Client: The target is a DUF4440 domain-containing protein from Caenorhabditis, and the binder is a nanobody.

Target sequence: MVSKMMQTCEDPSELKKILAPYFEGFNRTTEIADAEGSMKFMHPQGVIVQKDTTSTFGKEALTDLFKRWYDFTGPYYFNRYDEKYSGGGDYIVVEAKMELEKVGGNEVFLRGDVMHIWKKEQDKWLMFYEQYHVDS

Starting nanobody: QWQLVESGGGLVQAGGSLRLSCTASGFTVIVDLWGWYRQTAGNEREWVAFITRSGRTAYADSVKGRFTISRDNAKNTVYLQMNSLKPEDTAVYYCAAVRSDRRRMDFYWGQGTPVTVSS

The predicted pose of the binder on its target:
Amino acid sequence: MVSKMMQTCEDPSELKKILAPYFEGFNRTTEIADAEGSMKFMHPQGVIVQKDTTSTFGKEALTDLFKRWYDFTGPYYFNRYDEKYSGGGDYIVVEAKMELEKVGGNEVFLRGDVMHIWKKEQDKWLMFYEQYHVDS
Amino acid sequence: QWQLVESGGGLVQAGGSLRLSCTASGFTVIVDLWGWYRQTAGNEREWVAFITRSGRTAYADSVKGRFTISRDNAKNTVYLQMNSLKPEDTAVYYCAAVRSDRRRMDFYWGQGTPVTVSS
Repeated sequence: MVSKMMQTCEDPSELKKILAPYFEGFNRTTEIADAEGSMKFMHPQGVIVQKDTTSTFGKEALTDLFKRWYDFTGPYYFNRYDEKYSGGGDYIVVEAKMELEKVGGNEVFLRGDVMHIWKKEQDKWLMFYEQYHVDS
Repeated sequence: QWQLVESGGGLVQAGGSLRLSCTASGFTVIVDLWGWYRQTAGNEREWVAFITRSGRTAYADSVKGRFTISRDNAKNTVYLQMNSLKPEDTAVYYCAAVRSDRRRMDFYWGQGTPVTVSS
């Protein structure tokens, strides 16, 4: 019983290895402000939530959000740090601090916290849920 | 309707100063991120500065130490104080804002205010 329960909890370092290529791919899309590219890493039923204010649901709305966001911000680096990975099976939760840093200027223009829930669909992982909070 | 209106542009000698203003009309709600951009003919918009709701600022390298962004929430206005102006600062300056209120994130762009810095 205990051994079986422990086998259902995956090692955070293994969860990080699983998501590393997906975060690398997603980050490349922010670095060139590629909204359609960014959407390829989102679940078509996915949600992005700005804590206590707004939520954006689904493929069409999320694509439009990425387009308008990148038009506003321009390209940037999405830096995550102090990451905590948890979960197992078909879901990985990532909690992190974040900084958005302008490409070419090395100037951080937003700081905050982010939580991602990645969902496994067949043989790939898609971001199913993101919640972020911008530091006051 | 929701609008951003820039003012304060004009002609100034190199080494001089100008203060741009951008007032949000049609909304009194908190703006999450204000920014200034500039654009010269035939080029893409260049980011100049951002200011957050809490007052955290960020500047492009080309303007650090010379430009200061600030906000007055009571007046729904953001300012760009431009000091030690150079001919290279000649551009149309655009105000932009992101507002996250109630149910959606909204993005606004001003029509621009021209600044000419002569030698």

Where is the site?

Consultant: It spans a helical stretch, several strands and nearby loops. All structures and binding changes here are computational predictions, not observations. Residues are numbered sequentially along each chain, without an antibody scheme. Each design mutates the baseline, meaning the best nanobody so far.

Client: Take L33F, F50I, Y59S and S100K together. L33 touches target F72 and L110, F50 meets target F72, T73 and F109, Y59 grazes target E107, and S100 hydrogen-bonds to target Q50.

Consultant: Computed binding goes down sharply. No reliable pose emerges, and no single mutation can be blamed.

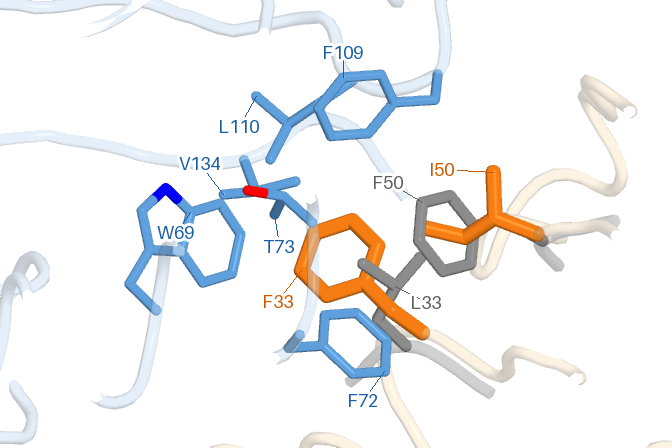
L33F and F50I near target F72, F109 and L110, with old side chains gray, new ones orange and target residues blue. Each close-up shows one of several predicted models, with close polar atoms joined by dashes; a bond that most other predictions lack is treated as absent in the text.

Client: What about A96V in CDR3? The alanine rests against target F72.

Consultant: This design is predicted to bind far worse. Valine still meets F72, but the pose shifts, parting binder M105 from target L65 and binder W109 from F72. There is probably little room for a branched side chain.

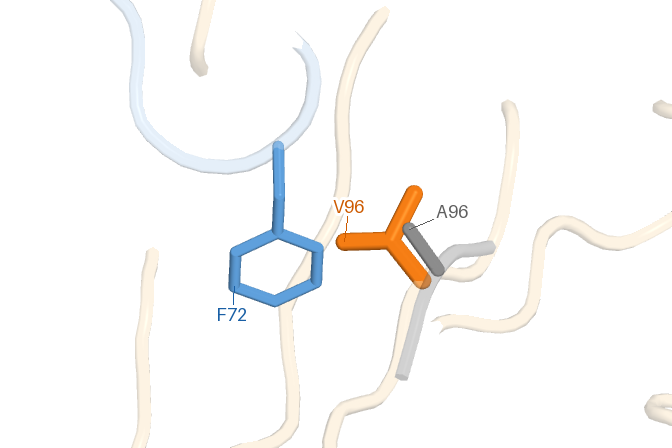
A96V beside target F72.

Client: And Y59W, where the CDR2 tyrosine only brushes target E107?

Consultant: The modelled interface deteriorates severely, leaving the nanobody's placement uncertain. Tryptophan may be too bulky, though that light contact explains little.

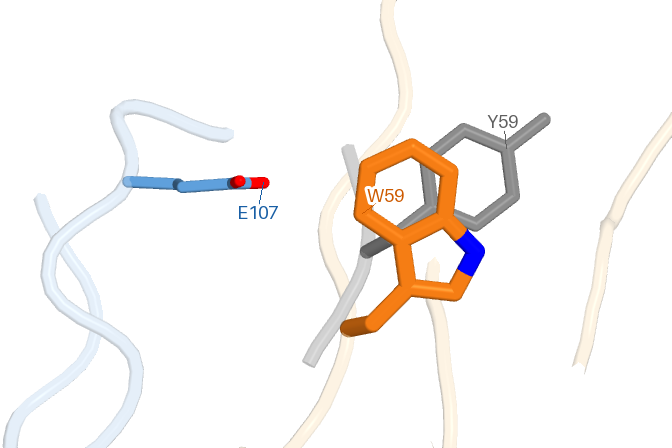
Y59W beside target E107.

Client: How does F107Y fare? This CDR3 ring lies against the target's helical L65, R68, W69 and F72.

Consultant: Computed binding goes down. Tyrosine keeps the other partners but loses L65, as does binder M105, and new contacts with target G105 and T53 do not compensate. A hydroxyl may suit this largely hydrophobic patch poorly.

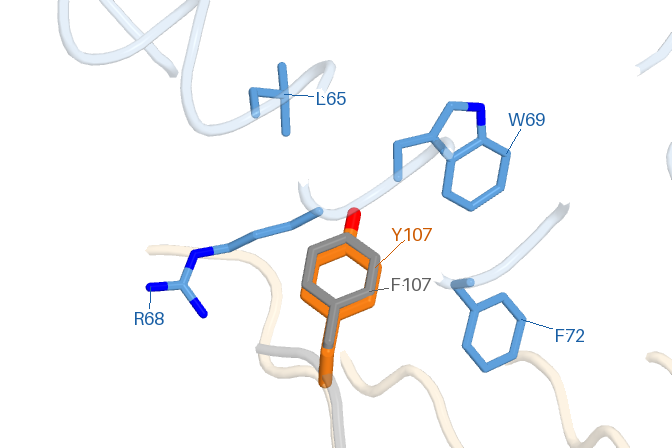
F107Y among target L65, R68, W69 and F72.

Client: What happens with R104G? The CDR3 arginine sits near target R68.

Consultant: The design is predicted to bind better and becomes the baseline. The backbones of binder G104 and D101 now hydrogen-bond to target T54. Removing a positive charge likely eases repulsion from R68, and glycine may let the loop settle against the strand.

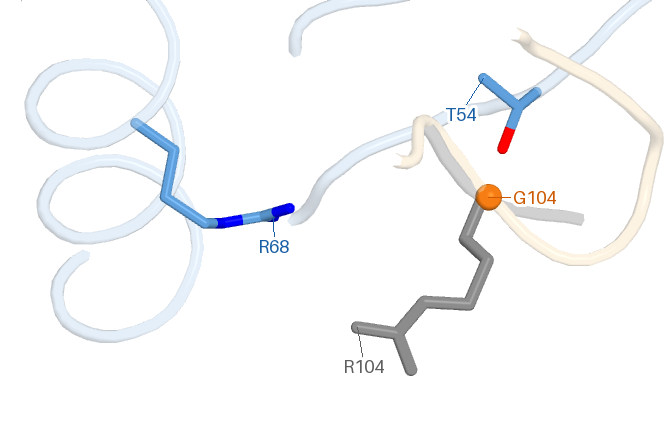
R104G with target T54 and R68.

Client: And its neighbour, M105I? Methionine touches target L65, and its backbone hydrogen-bonds to target R68.

Consultant: The modelled interface improves, so M105I is carried forward. Isoleucine keeps both contacts and adds packing against target T54, although binder G104 loses its bond there and binder L33 leaves target F109 and L110. The stiffer, branched side chain may fit more snugly between strand and helix.

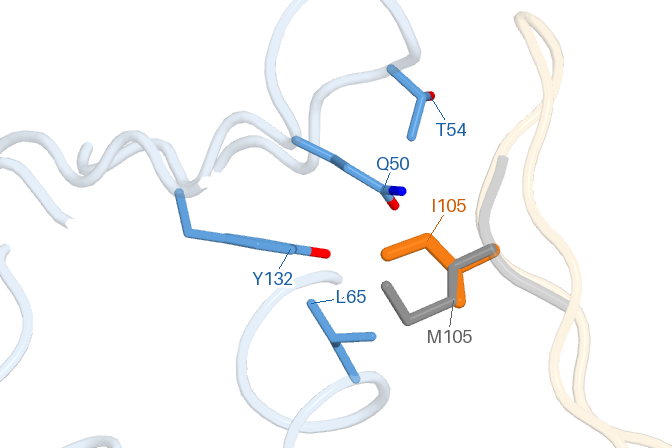
M105I amid target Q50, T54, L65 and Y132.

Client: In CDR1, L33 now rests on target F72. What does L33V do?

Consultant: Computed binding goes down steeply. Valine still touches F72, and binder G104 regains its bond to target T54, so the contacts do not explain the loss.

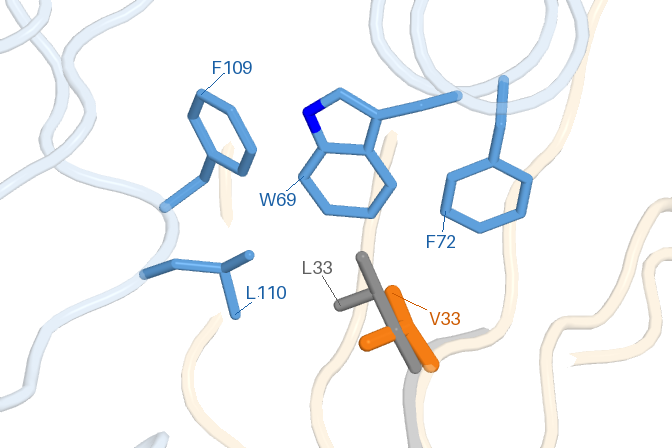
L33V near target W69, F72, F109 and L110.

Client: Consider D32R, G35A, G104D and F107V. D32, G35 and G104 skim target Q50, F72 and T54 respectively, while F107 covers the helical patch.

Consultant: The combination is predicted to bind much worse and has no dependable pose. Losing the ring is a plausible cause, but this design cannot separate it from the other mutations.

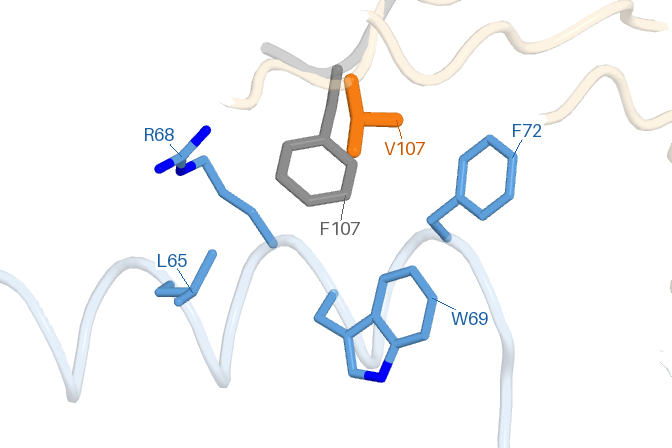
F107V with target L65, R68, W69 and F72.

Client: What of F50Y in CDR2? The phenylalanine contacts target F72, T73 and F109.

Consultant: The modelled interface deteriorates greatly, and the nanobody cannot be placed with confidence. Only a hydroxyl is added, which suggests the ring tip lies somewhere tight or lacks a polar partner.

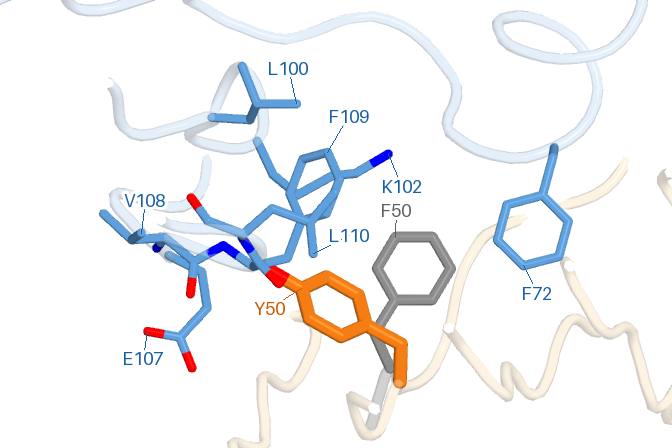
F50Y surrounded by target residues including F72, K102 and F109.

Client: And D106F, where the aspartate just grazes target R68?

Consultant: Computed binding goes up, making this the baseline. Phenylalanine also only grazes R68, but elsewhere binder L33 meets target F109, binder F50 reaches target K102, and the backbone of binder R102 bonds to target T54. The benefit may be indirect, through the shape of CDR3.

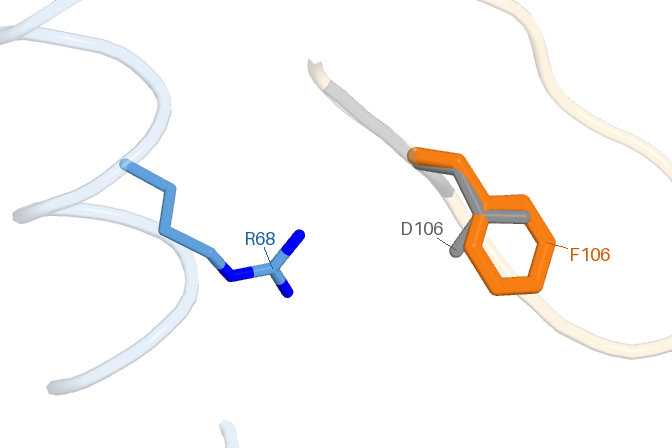
D106F beside target R68.

Client: Suppose R53K, R102S, I105M and F106L come together. R53 has no steady partner, R102 bonds to target T54, I105 contacts target T54, L65 and R68, and F106 brushes R68.

Consultant: That design is predicted to bind worse. Binder K53 and L106 make no lasting contact, and S102 lacks the backbone bond. Methionine touches target L65 and W69 but loses the T54 packing and R68 bond. This fits the earlier preference for isoleucine without isolating it.

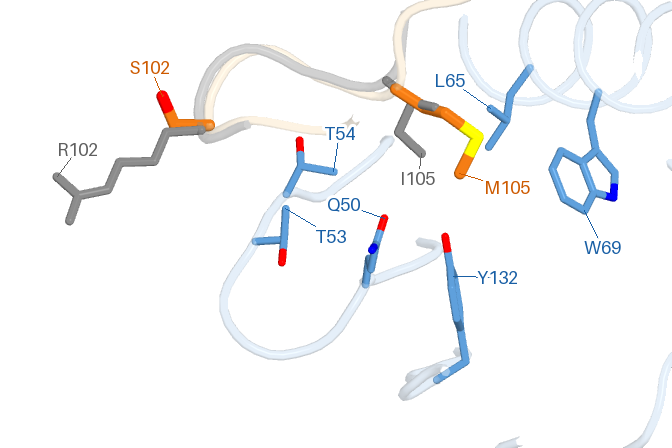
I105M and R102S near target T53, T54, L65 and W69.

Client: How about D32L, L33V, T52S and F106Y? D32 has no stable contact, L33 meets target F72 and F109, T52 skims target F109 and L110, and F106 skims target R68.

Consultant: The modelled interface improves, and all four join the baseline. Binder L32 brushes target Q50 and V134, V33 lies against target F72 and L110, S52 keeps threonine's light contacts, and Y106 has no steady partner. Binder R53 now packs against target V134 and hydrogen-bonds to the backbones of V134 and D135. Since L33V alone is strongly unfavorable on an earlier baseline, its effect seems to depend on its surroundings. No one mutation earns the credit.

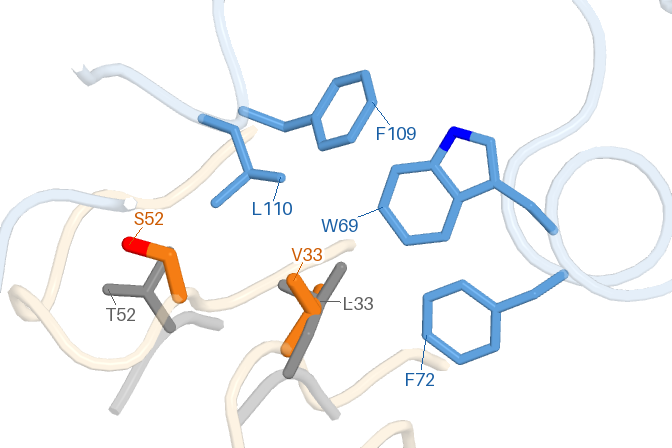
L33V and T52S near target W69, F72, F109 and L110.

Client: Now take G35A, F50K, Y59F and F107Y. G35 grazes target F72, F50 contacts target F72, T73, K102 and F109, Y59's backbone bonds to target E107, and F107 sits on the helical patch.

Consultant: Computed binding goes down heavily, with no trustworthy pose. Lysine would put a charge among target aromatic rings and near K102, and F107Y is unfavorable alone, so both are suspects.

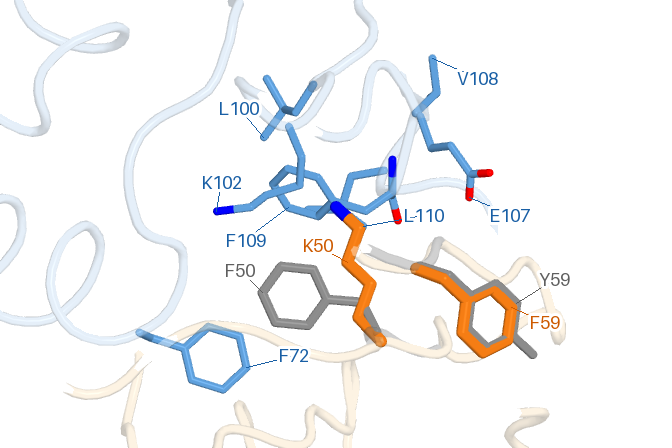
F50K and Y59F with target F72, K102, E107 and F109.

Client: And R56L, D101E, G104K and F107R? R56 lies against target V108, F109 and the like-charged R111. D101 skims target T53 and T54, G104's backbone bonds to T54, and F107 has its usual helical partners.

Consultant: This set is predicted to bind far worse, and its pose is unresolved. Positive charges at binder positions 104 and 107 could repel target R68, and the ring is lost too, but the causes are entangled.

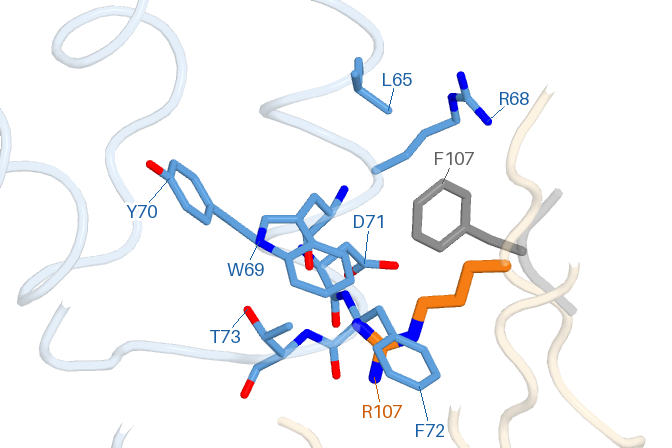
F107R among target residues including L65, R68, W69 and F72.

Client: What does F107V do alone, replacing the ring against target L65, R68, W69 and F72?

Consultant: The modelled interface deteriorates drastically. Valine retains only F72. Binder V98 picks up target W69, while binder R53 loses its bond to target D135. Valine appears too short to span the patch.

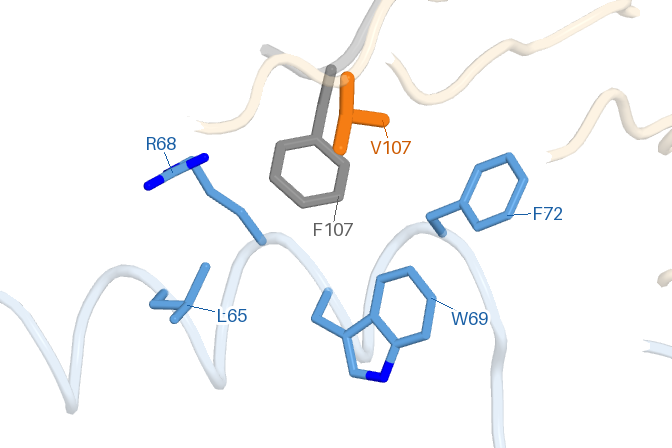
F107V facing target L65, R68, W69 and F72.

Client: And R103T, where the arginine lightly touches target T54?

Consultant: Computed binding is essentially unchanged, so the baseline stays. Threonine touches T54 just as lightly, and binder V33 loses target L110. The side chain at 103 probably contributes little.

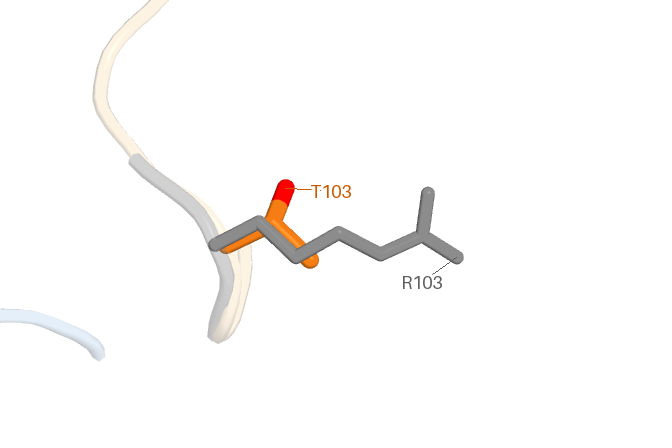
R103T on the nanobody.

Client: What about S52A, V98P, D101E and I105V? S52 skims target F109 and L110, V98 rests on target F72, D101 skims target T53 and T54, and I105 contacts target T54, L65 and R68.

Consultant: The design is predicted to bind much worse, with no convincing pose. Proline might distort CDR3, and valine might underfill the space at 105, but neither is tested alone.

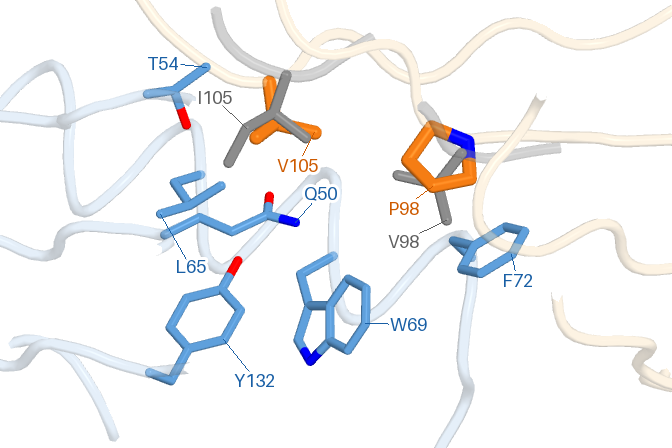
I105V and V98P near target T54, L65, W69 and F72.

Client: Which design is best overall?

Consultant: The one carrying D32L, L33V, T52S, R104G, M105I and D106Y, which is predicted to bind far better than the start and has a confidently modelled interface.

Its sequence: QWQLVESGGGLVQAGGSLRLSCTASGFTVIVLVWGWYRQTAGNEREWVAFISRSGRTAYADSVKGRFTISRDNAKNTVYLQMNSLKPEDTAVYYCAAVRSDRRGIYFYWGQGTPVTVSS

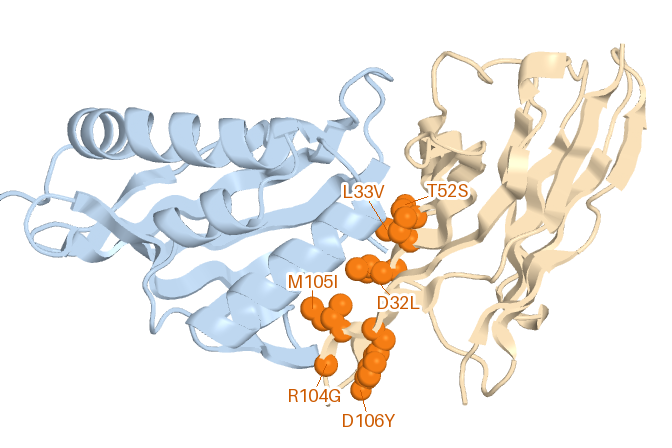
The whole final complex, with the target pale blue, the binder pale orange and side chains that differ from the start as orange spheres.

Client: So what does this target want from a binder?

Consultant: The predictions favor a hydrophobic enclosure around target F72, formed by binder V33, F50, A96, V98, F107 and W109. Phenylalanine is preferred at 50 and 107, where even tyrosine lowers computed binding. Small alanine suits 96, isoleucine at 105 bridges target T54 and L65, and glycine at 104 offers a backbone bond without positive charge near target R68.

Polar contacts complete the modelled interface. Binder R45 and K64 form salt bridges with target D71 and E107 respectively, binder Y37 and R53 bond to the target's backbone, and binder S100 bonds to target Q50, although none is probed alone. An aromatic residue at binder 106 is favored despite little contact, and 103 tolerates threonine.

On the binder, the predictions argue against extra bulk at 96, tryptophan at 59, polar or smaller replacements for the rings at 50 and 107, and shortening L33 in isolation.